The target is bacterial N-acetylglutamate synthase.

Target sequence: MKYHHKQFRAVQNTKNGETSTDTVFTYYQHGKILTGDYSGGQILKGHLIGLVDENGQIDMRYHQINTKGELMTGTCFSKPEIMPNGKIRLHEIWEWTSGDRSKGTSILEEL

Starting minibinder sequence: RLSEASSRRLRAALEELVRSVLGSPEYKSASASGKRKFAFVRDYFRDLAESRDLARLRYVFRIFRGLLPPSPGRDEIARILESN

Modelled complex:
């Protein structure tokens, strides 16, 4: 799976998440190493780093500063799906490692 | 919503699945990342079963069932989620 220089938008998140349709992600990939940055909606600035497996699944860690000035951290596992138009949809399960430590799901779609 | 009886069956099936996976050669040889992915899905599934969130259980099972190797427990989970 090739993520390098691709952008994604959050299209769904459970209520306990901070991403929204205003949140845009930009991914960079070198071999199995994925990095990214994102902002928008409740998120002033966010960064992630992860490992991409042979099926394009991503095991990632993220940290972000929200519009309340709080530093939030978490983990996320992302599974790709190729949409009919050839673009990538990412199905994500995530867990806060800060705050209430709750879990949720989100969906990102390639711009 | 998942019934209480179905939730108990689901949690029991999940624990059988977990025991089966932890004893498998595939899990024992899995990378640290692979083991974390399993733990992630296992823990979330436990939370969703306790909260009886049927719609979320179905979604997570459908999308992430590949991280749950075949076993009697996985088959029982599938039956429970399909019969409701």
């Amino acid at each position: 799976m090739k993520y390098h220089h691709k952008q994604f938008r959050a299209v769904q998140n459970t209520k306990n998440g901070e991403t929204s349709t205003d949140t845009v992600f930009t991914y960079y990939q070198h071999g199995k190493i994925l990095t990214g940055d994102y902002s928008g909606g409740q998120i002033l600035k966010g960064h992630l780093i992860g490992l991409v497996d042979e099926n394009g699944q991503i095991d990632m860690r993220y940290h972000q500063i929200n519009t309340k000035g709080e530093l939030m951290t978490g983990t996320c596992f992302s599974k790709p799906e190729i949409m009919p138009n050839g673009k990538i949809r990412l199905h994500e399960i995530w867990e806060w490692t800060s705050g209430d430590r709750s879990k949720g799901t989100s969906i990102l779609e390639e711009l | 919503r998942l019934s209480e009886a179905s939730s108990r069956r689901l949690r029991a099936a999940l624990e059988e699945l977990v025991r089966s996976v932890l004893g498998s050669p595939e899990y024992k040889s899995a990378s640290a990342s692979g083991k974390r992915k399993f733990a992630f899905v296992r823990d979330y599934f436990r939370d969703l079963a306790e909260s009886r969130d049927l719609a979320r259980l179905r979604y997570v099972f459908r999308i992430f069932r590949g991280l749950l190797p075949p076993s009697p427990g996985r088959d029982e989970i599938a039956r429970i989620l399909e019969s409701n």

All structures and changes in binding described here are computed predictions, not measurements.

## Design 1

Q: Binder D47 forms a salt bridge with target K103, and binder R56 hydrogen-bonds to target T105. What comes of D to E at position 47 with R to Q at position 56?

A: The modelled interaction gets much stronger, and this design becomes the parent for further changes. Both contacts persist, and binder F64 gains contact with target E92. The new lengths may suit these partners better, but neither change is tested alone.

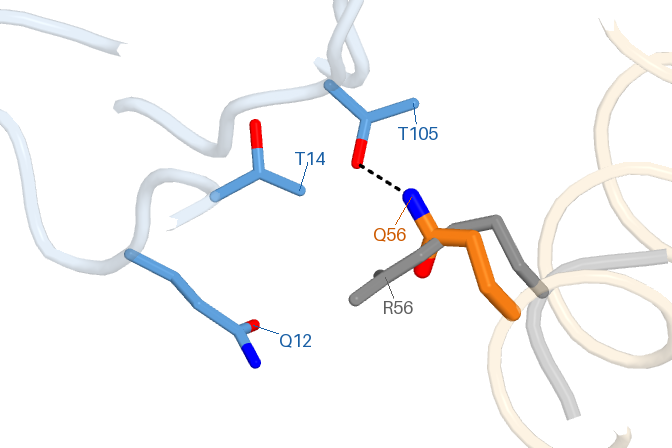
R (gray) to Q (orange) at position 56, with target Q12, T14 and T105 in blue. Here and below, any dashes link polar atoms that lie close in one sampled model; a bond that most other predictions lack is treated as absent in the text.

## Design 2

Q: Binder K37 touches target D59 and F77, while binder Y59 hydrogen-bonds to target H91 and lies against T105 and I107. What about K to Q at position 37 with Y to E at position 59?

A: This is a far poorer predicted binder, with no reliable placement on the target. Losing the ring may matter, though either change could be responsible.

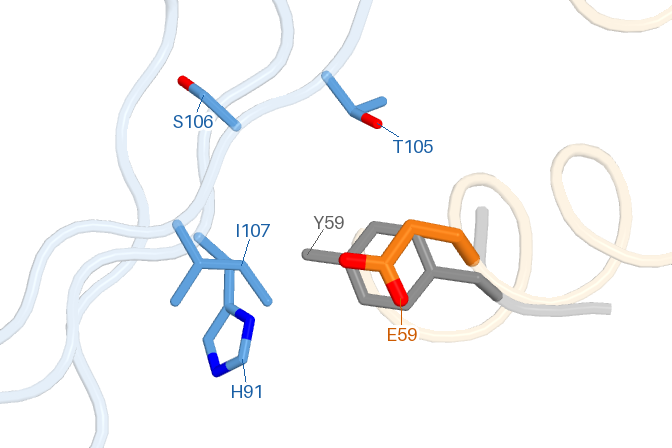
Y to E at position 59, near target H91, T105 and I107.

## Design 3

Q: Binder L22 has no lasting target contact. Does L to E at position 22 matter?

A: The change is predicted to be harmless, but brings no gain and is dropped. Glutamate also stays clear of the target, which probably explains this.

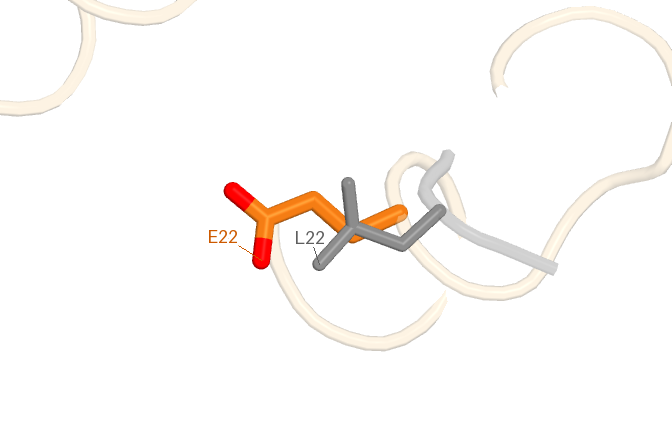
L to E at position 22, with no target residue nearby.

## Design 4

Q: Binder E47 pairs with the charge of target K103. How does E to Y at position 47 fare?

A: The modelled interaction gets much weaker, and no dependable arrangement emerges. Bulky, neutral tyrosine presumably cannot replace the salt bridge.

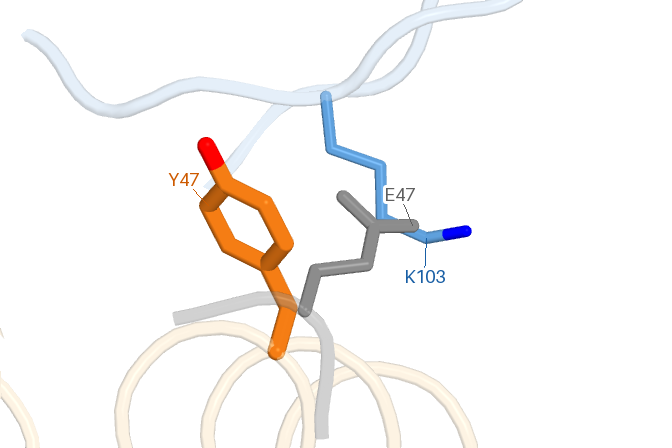
E to Y at position 47, beside target K103.

## Design 5

Q: Binder F64 rests against target F77, H91, E92 and I93. What does F to W at position 64 do?

A: It gives a better predicted binder, the new parent. Tryptophan contacts target F77, K79 and I93, and binder K37 gains a hydrogen bond to target Q57. The larger ring may cover this partly hydrophobic patch more fully.

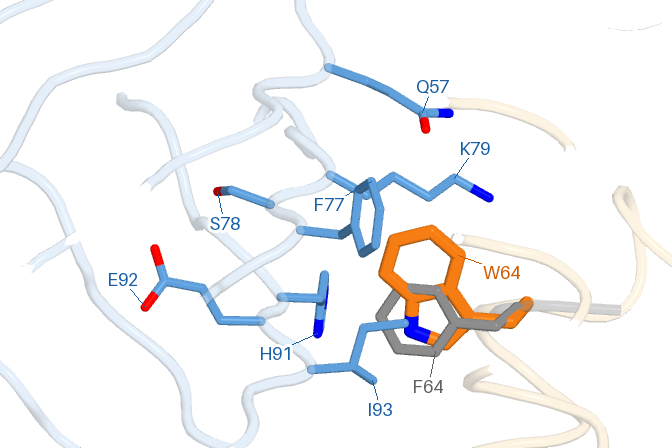
F to W at position 64, near target F77, K79 and I93.

## Design 6

Q: Binder F40 lies across target I93, W94, E95 and K103. What follows from F to S at position 40?

A: The change is predicted to be harmful. Serine keeps no consistent target contact, probably because it is too short.

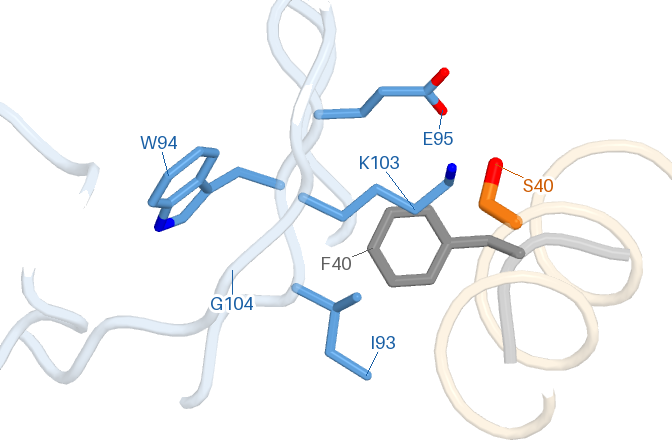
F to S at position 40, near target I93, W94 and E95.

## Design 7

Q: Binder Y59 hydrogen-bonds to target H91 and touches H91, T105 and I107. What happens with Y to F at position 59?

A: A far poorer predicted binder results. The ring keeps its neighbours but loses the hydrogen bond, the binder shifts, and its S33 and R36 lose their bonds to target D59. The hydroxyl seems to hold the binder in register.

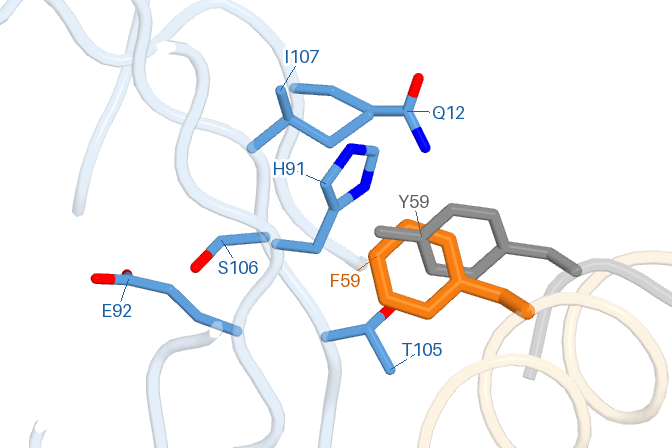
Y to F at position 59, near target H91, T105 and I107.

## Design 8

Q: Binder R36 forms a salt bridge with target D59, near R61 and F77. Binder I63 touches target H91 and makes a backbone hydrogen bond to K79. What about R to W at position 36 with I to W at position 63?

A: Together they are predicted to be very harmful. Binder W36 trades the salt bridge for contact with target T75. Binder W63 spreads onto target F77, K79 and I93, which binder W64 loses. Lost charge, competing rings or both may be to blame.

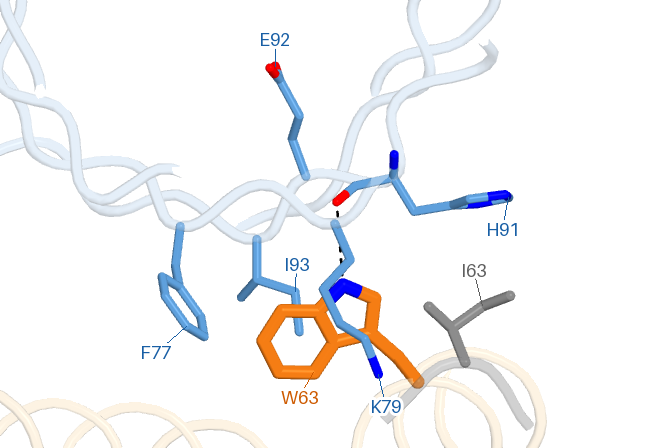
I to W at position 63, near target F77, K79, H91 and I93.

## Design 9

Q: Binder Y44 lies along target K103, G104 and T105. How does Y to W at position 44 compare?

A: The modelled interaction gets much weaker. Tryptophan touches the same residues, so the contacts do not explain the loss.

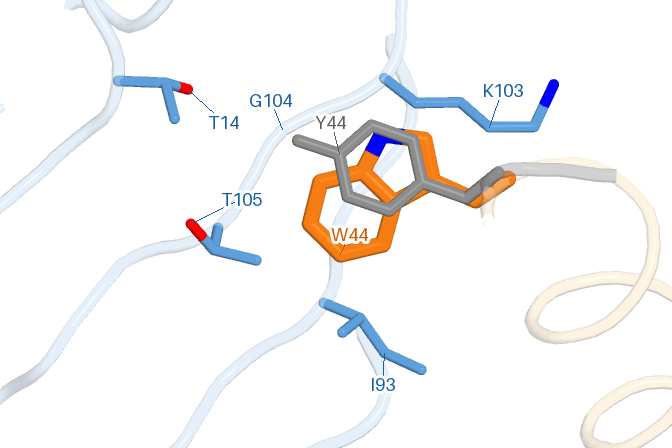
Y to W at position 44, near target K103, G104 and T105.

## Design 10

Q: Binder R11 has no regular target contact, while binder W64 meets target F77, K79 and I93. What do R to L at position 11 and W to F at position 64 do?

A: They make a poorer predicted binder. Position 11 stays out of contact, phenylalanine resumes its earlier contacts, and binder K37 loses its bond to target Q57. Design 5 suggests the smaller ring is the cause.

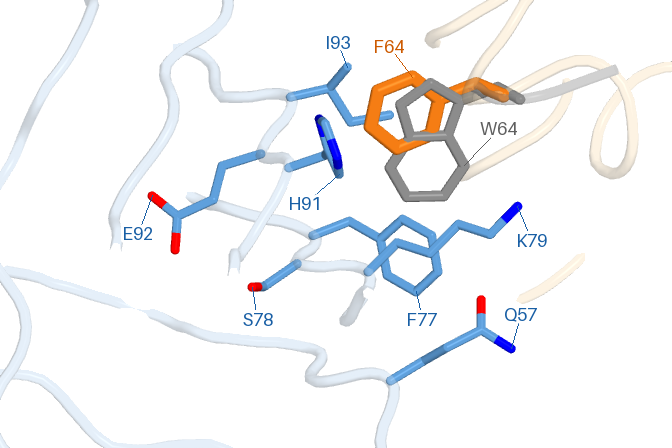
W to F at position 64, near target Q57, F77, K79 and I93.

## Design 11

Q: Binder R36 pairs with target D59, binder K37 hydrogen-bonds to target Q57, and both touch target F77. What comes of R to E at position 36 with K to I at position 37?

A: The pair is predicted to be very harmful, leaving the binder's placement uncertain. Glutamate may repel target D59, and isoleucine's side chain cannot hydrogen-bond, but their effects are not separated.

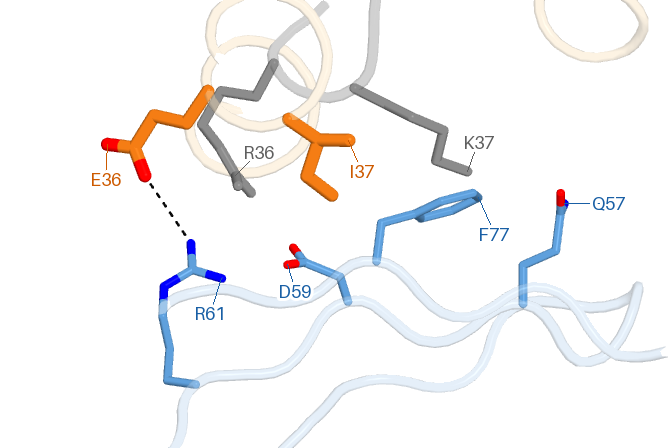
R to E at position 36 and K to I at position 37, near target Q57, D59, R61 and F77.

## Design 12

Q: With binder Y44 against target K103, G104 and T105, what does Y to Q at position 44 do?

A: The modelled interaction gets far weaker, and no trustworthy complex emerges. Glutamine probably lacks the flat surface this stretch of strand favors.

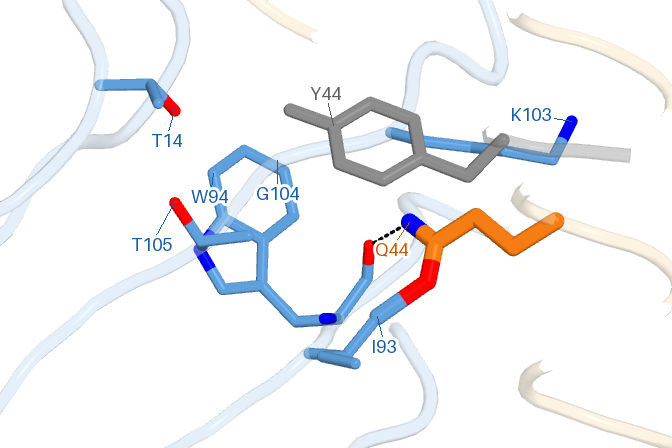
Y to Q at position 44, near target K103, G104 and T105.

## Design 13

Q: Binder F40 contacts target I93, W94, E95 and K103. How does F to L at position 40 fare?

A: The change is predicted to be helpful and is carried into the parent. Leucine keeps those contacts and adds target F77, while binder Y44 reaches target I93. A branched hydrophobic side chain may settle here more easily than a ring.

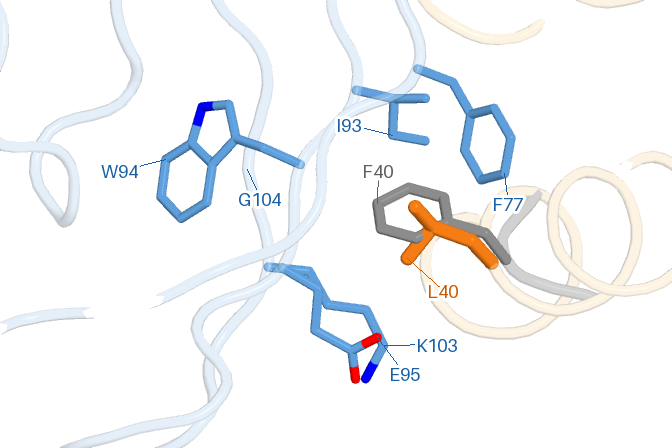
F to L at position 40, near target F77, I93, W94 and E95.

## Design 14

Q: Binder L40 touches target F77, I93, W94, E95 and K103, and binder Y44 touches target I93 and K103 through T105. What about L to Y at position 40 with Y to F at position 44?

A: This is a much poorer predicted binder. Binder Y40 adds a hydrogen bond to the backbone of target W94, while binder F44 loses target I93. Bulk at position 40 or the missing hydroxyl at position 44 may outweigh that bond.

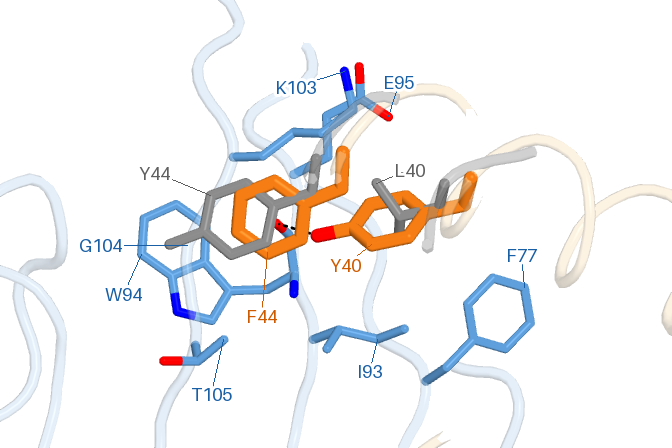
L to Y at position 40 and Y to F at position 44, near target I93, W94 and K103.

## Design 15

Q: Binder L40 sits among target F77, I93, W94, E95 and K103. What happens with L to M at position 40?

A: The modelled interaction stays about the same, so the parent keeps leucine. Methionine retains target F77, I93 and W94, suggesting that these hydrophobic neighbours matter most.

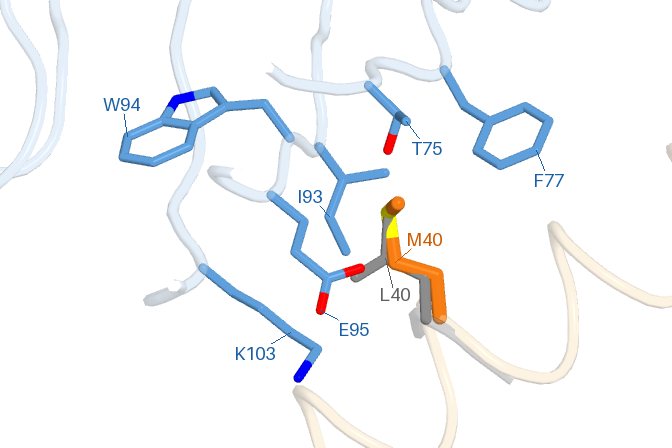
L to M at position 40, near target F77, I93 and W94.

## Design 16

Q: Against that same patch, including target I93 and E95, what does L to E at position 40 do?

A: It is predicted to be very harmful. Glutamate loses the packing and sits near target E95, where the negative charges likely repel.

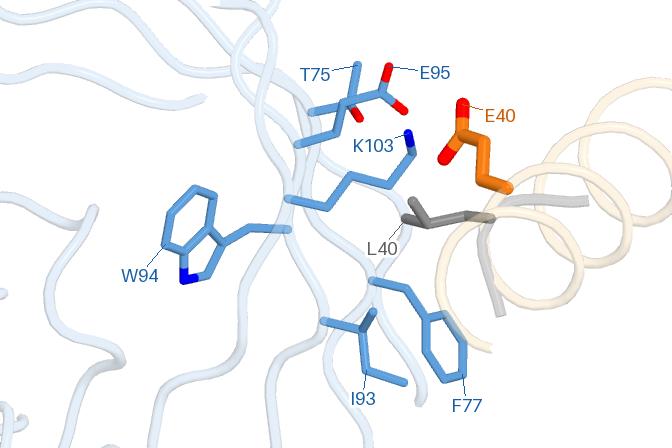
L to E at position 40, near target I93 and E95.

## Design 17

Q: Binder K37 contacts target Q57 and F77, and binder W64 covers target F77, K79 and I93. What follows from K to Y at position 37 with W to F at position 64?

A: The modelled interaction gets much weaker. Binder Y37 meets target F77 and I93 without bonding to Q57, and binder F64 keeps only target I93. Design 5 already favors tryptophan, and the tyrosine may add to the loss by disturbing nearby packing.

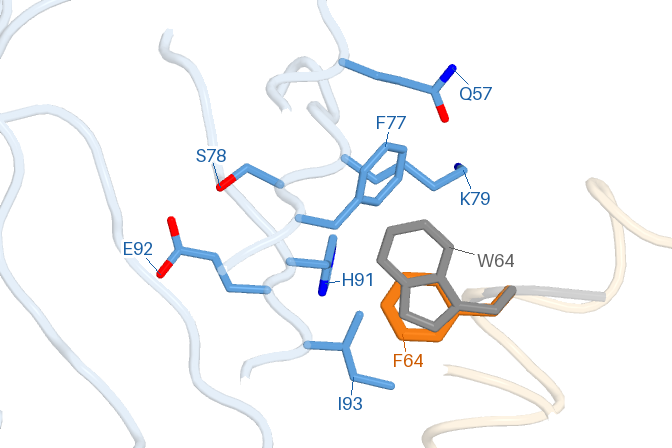
W to F at position 64, near target F77, K79 and I93.

## Design 18

Q: With leucine at position 40, binder Y44 touches target I93 as well as K103 through T105. How does Y to Q at position 44 fare in this parent?

A: It again gives a far poorer predicted binder that cannot be reliably placed. Leucine apparently does not make up for the missing tyrosine.

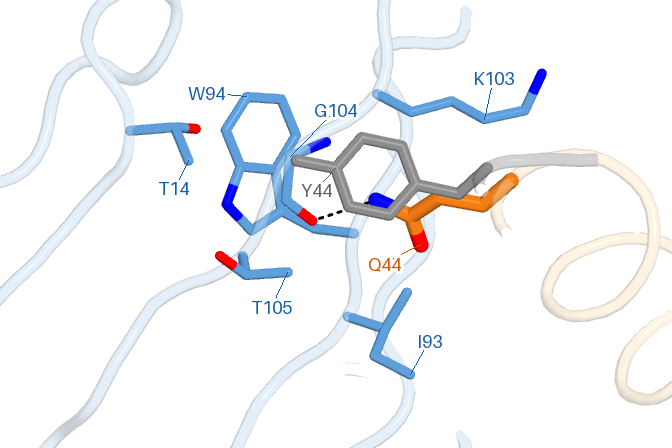
Y to Q at position 44, near target I93, K103 and T105.

## What the predictions favor

The best predicted binder is design 13, far ahead of the start, carrying L40, E47, Q56 and W64.

Final sequence: RLSEASSRRLRAALEELVRSVLGSPEYKSASASGKRKFALVRDYFRELAESRDLAQLRYVFRIWRGLLPPSPGRDEIARILESN

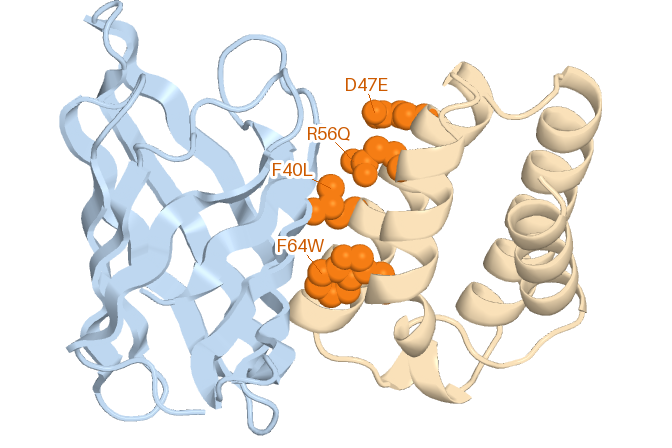
The final complex, with the target pale blue, the binder pale orange and side chains that differ from the start as orange spheres.

The predictions favor two binder helices laid across the target's strands, with a hydrophobic centre over target F77 and I93. There, binder position 40 prefers leucine or methionine, and position 64 prefers tryptophan to phenylalanine. Tyrosine is favored at position 44, along target K103 through T105, and at position 59, where it hydrogen-bonds to target H91.

Around this centre, the best model pairs binder S33 and R36 with target D59, binder K37 with target Q57, binder E47 with target K103, and binder Q56 with target T105. Of these positions, only 47 is tested alone.

The predictions argue against serine or glutamate at position 40, tyrosine at position 47, and replacing either interface tyrosine, even with another aromatic residue. They also disfavor every combination tried that removes the positive charge at position 36 or 37.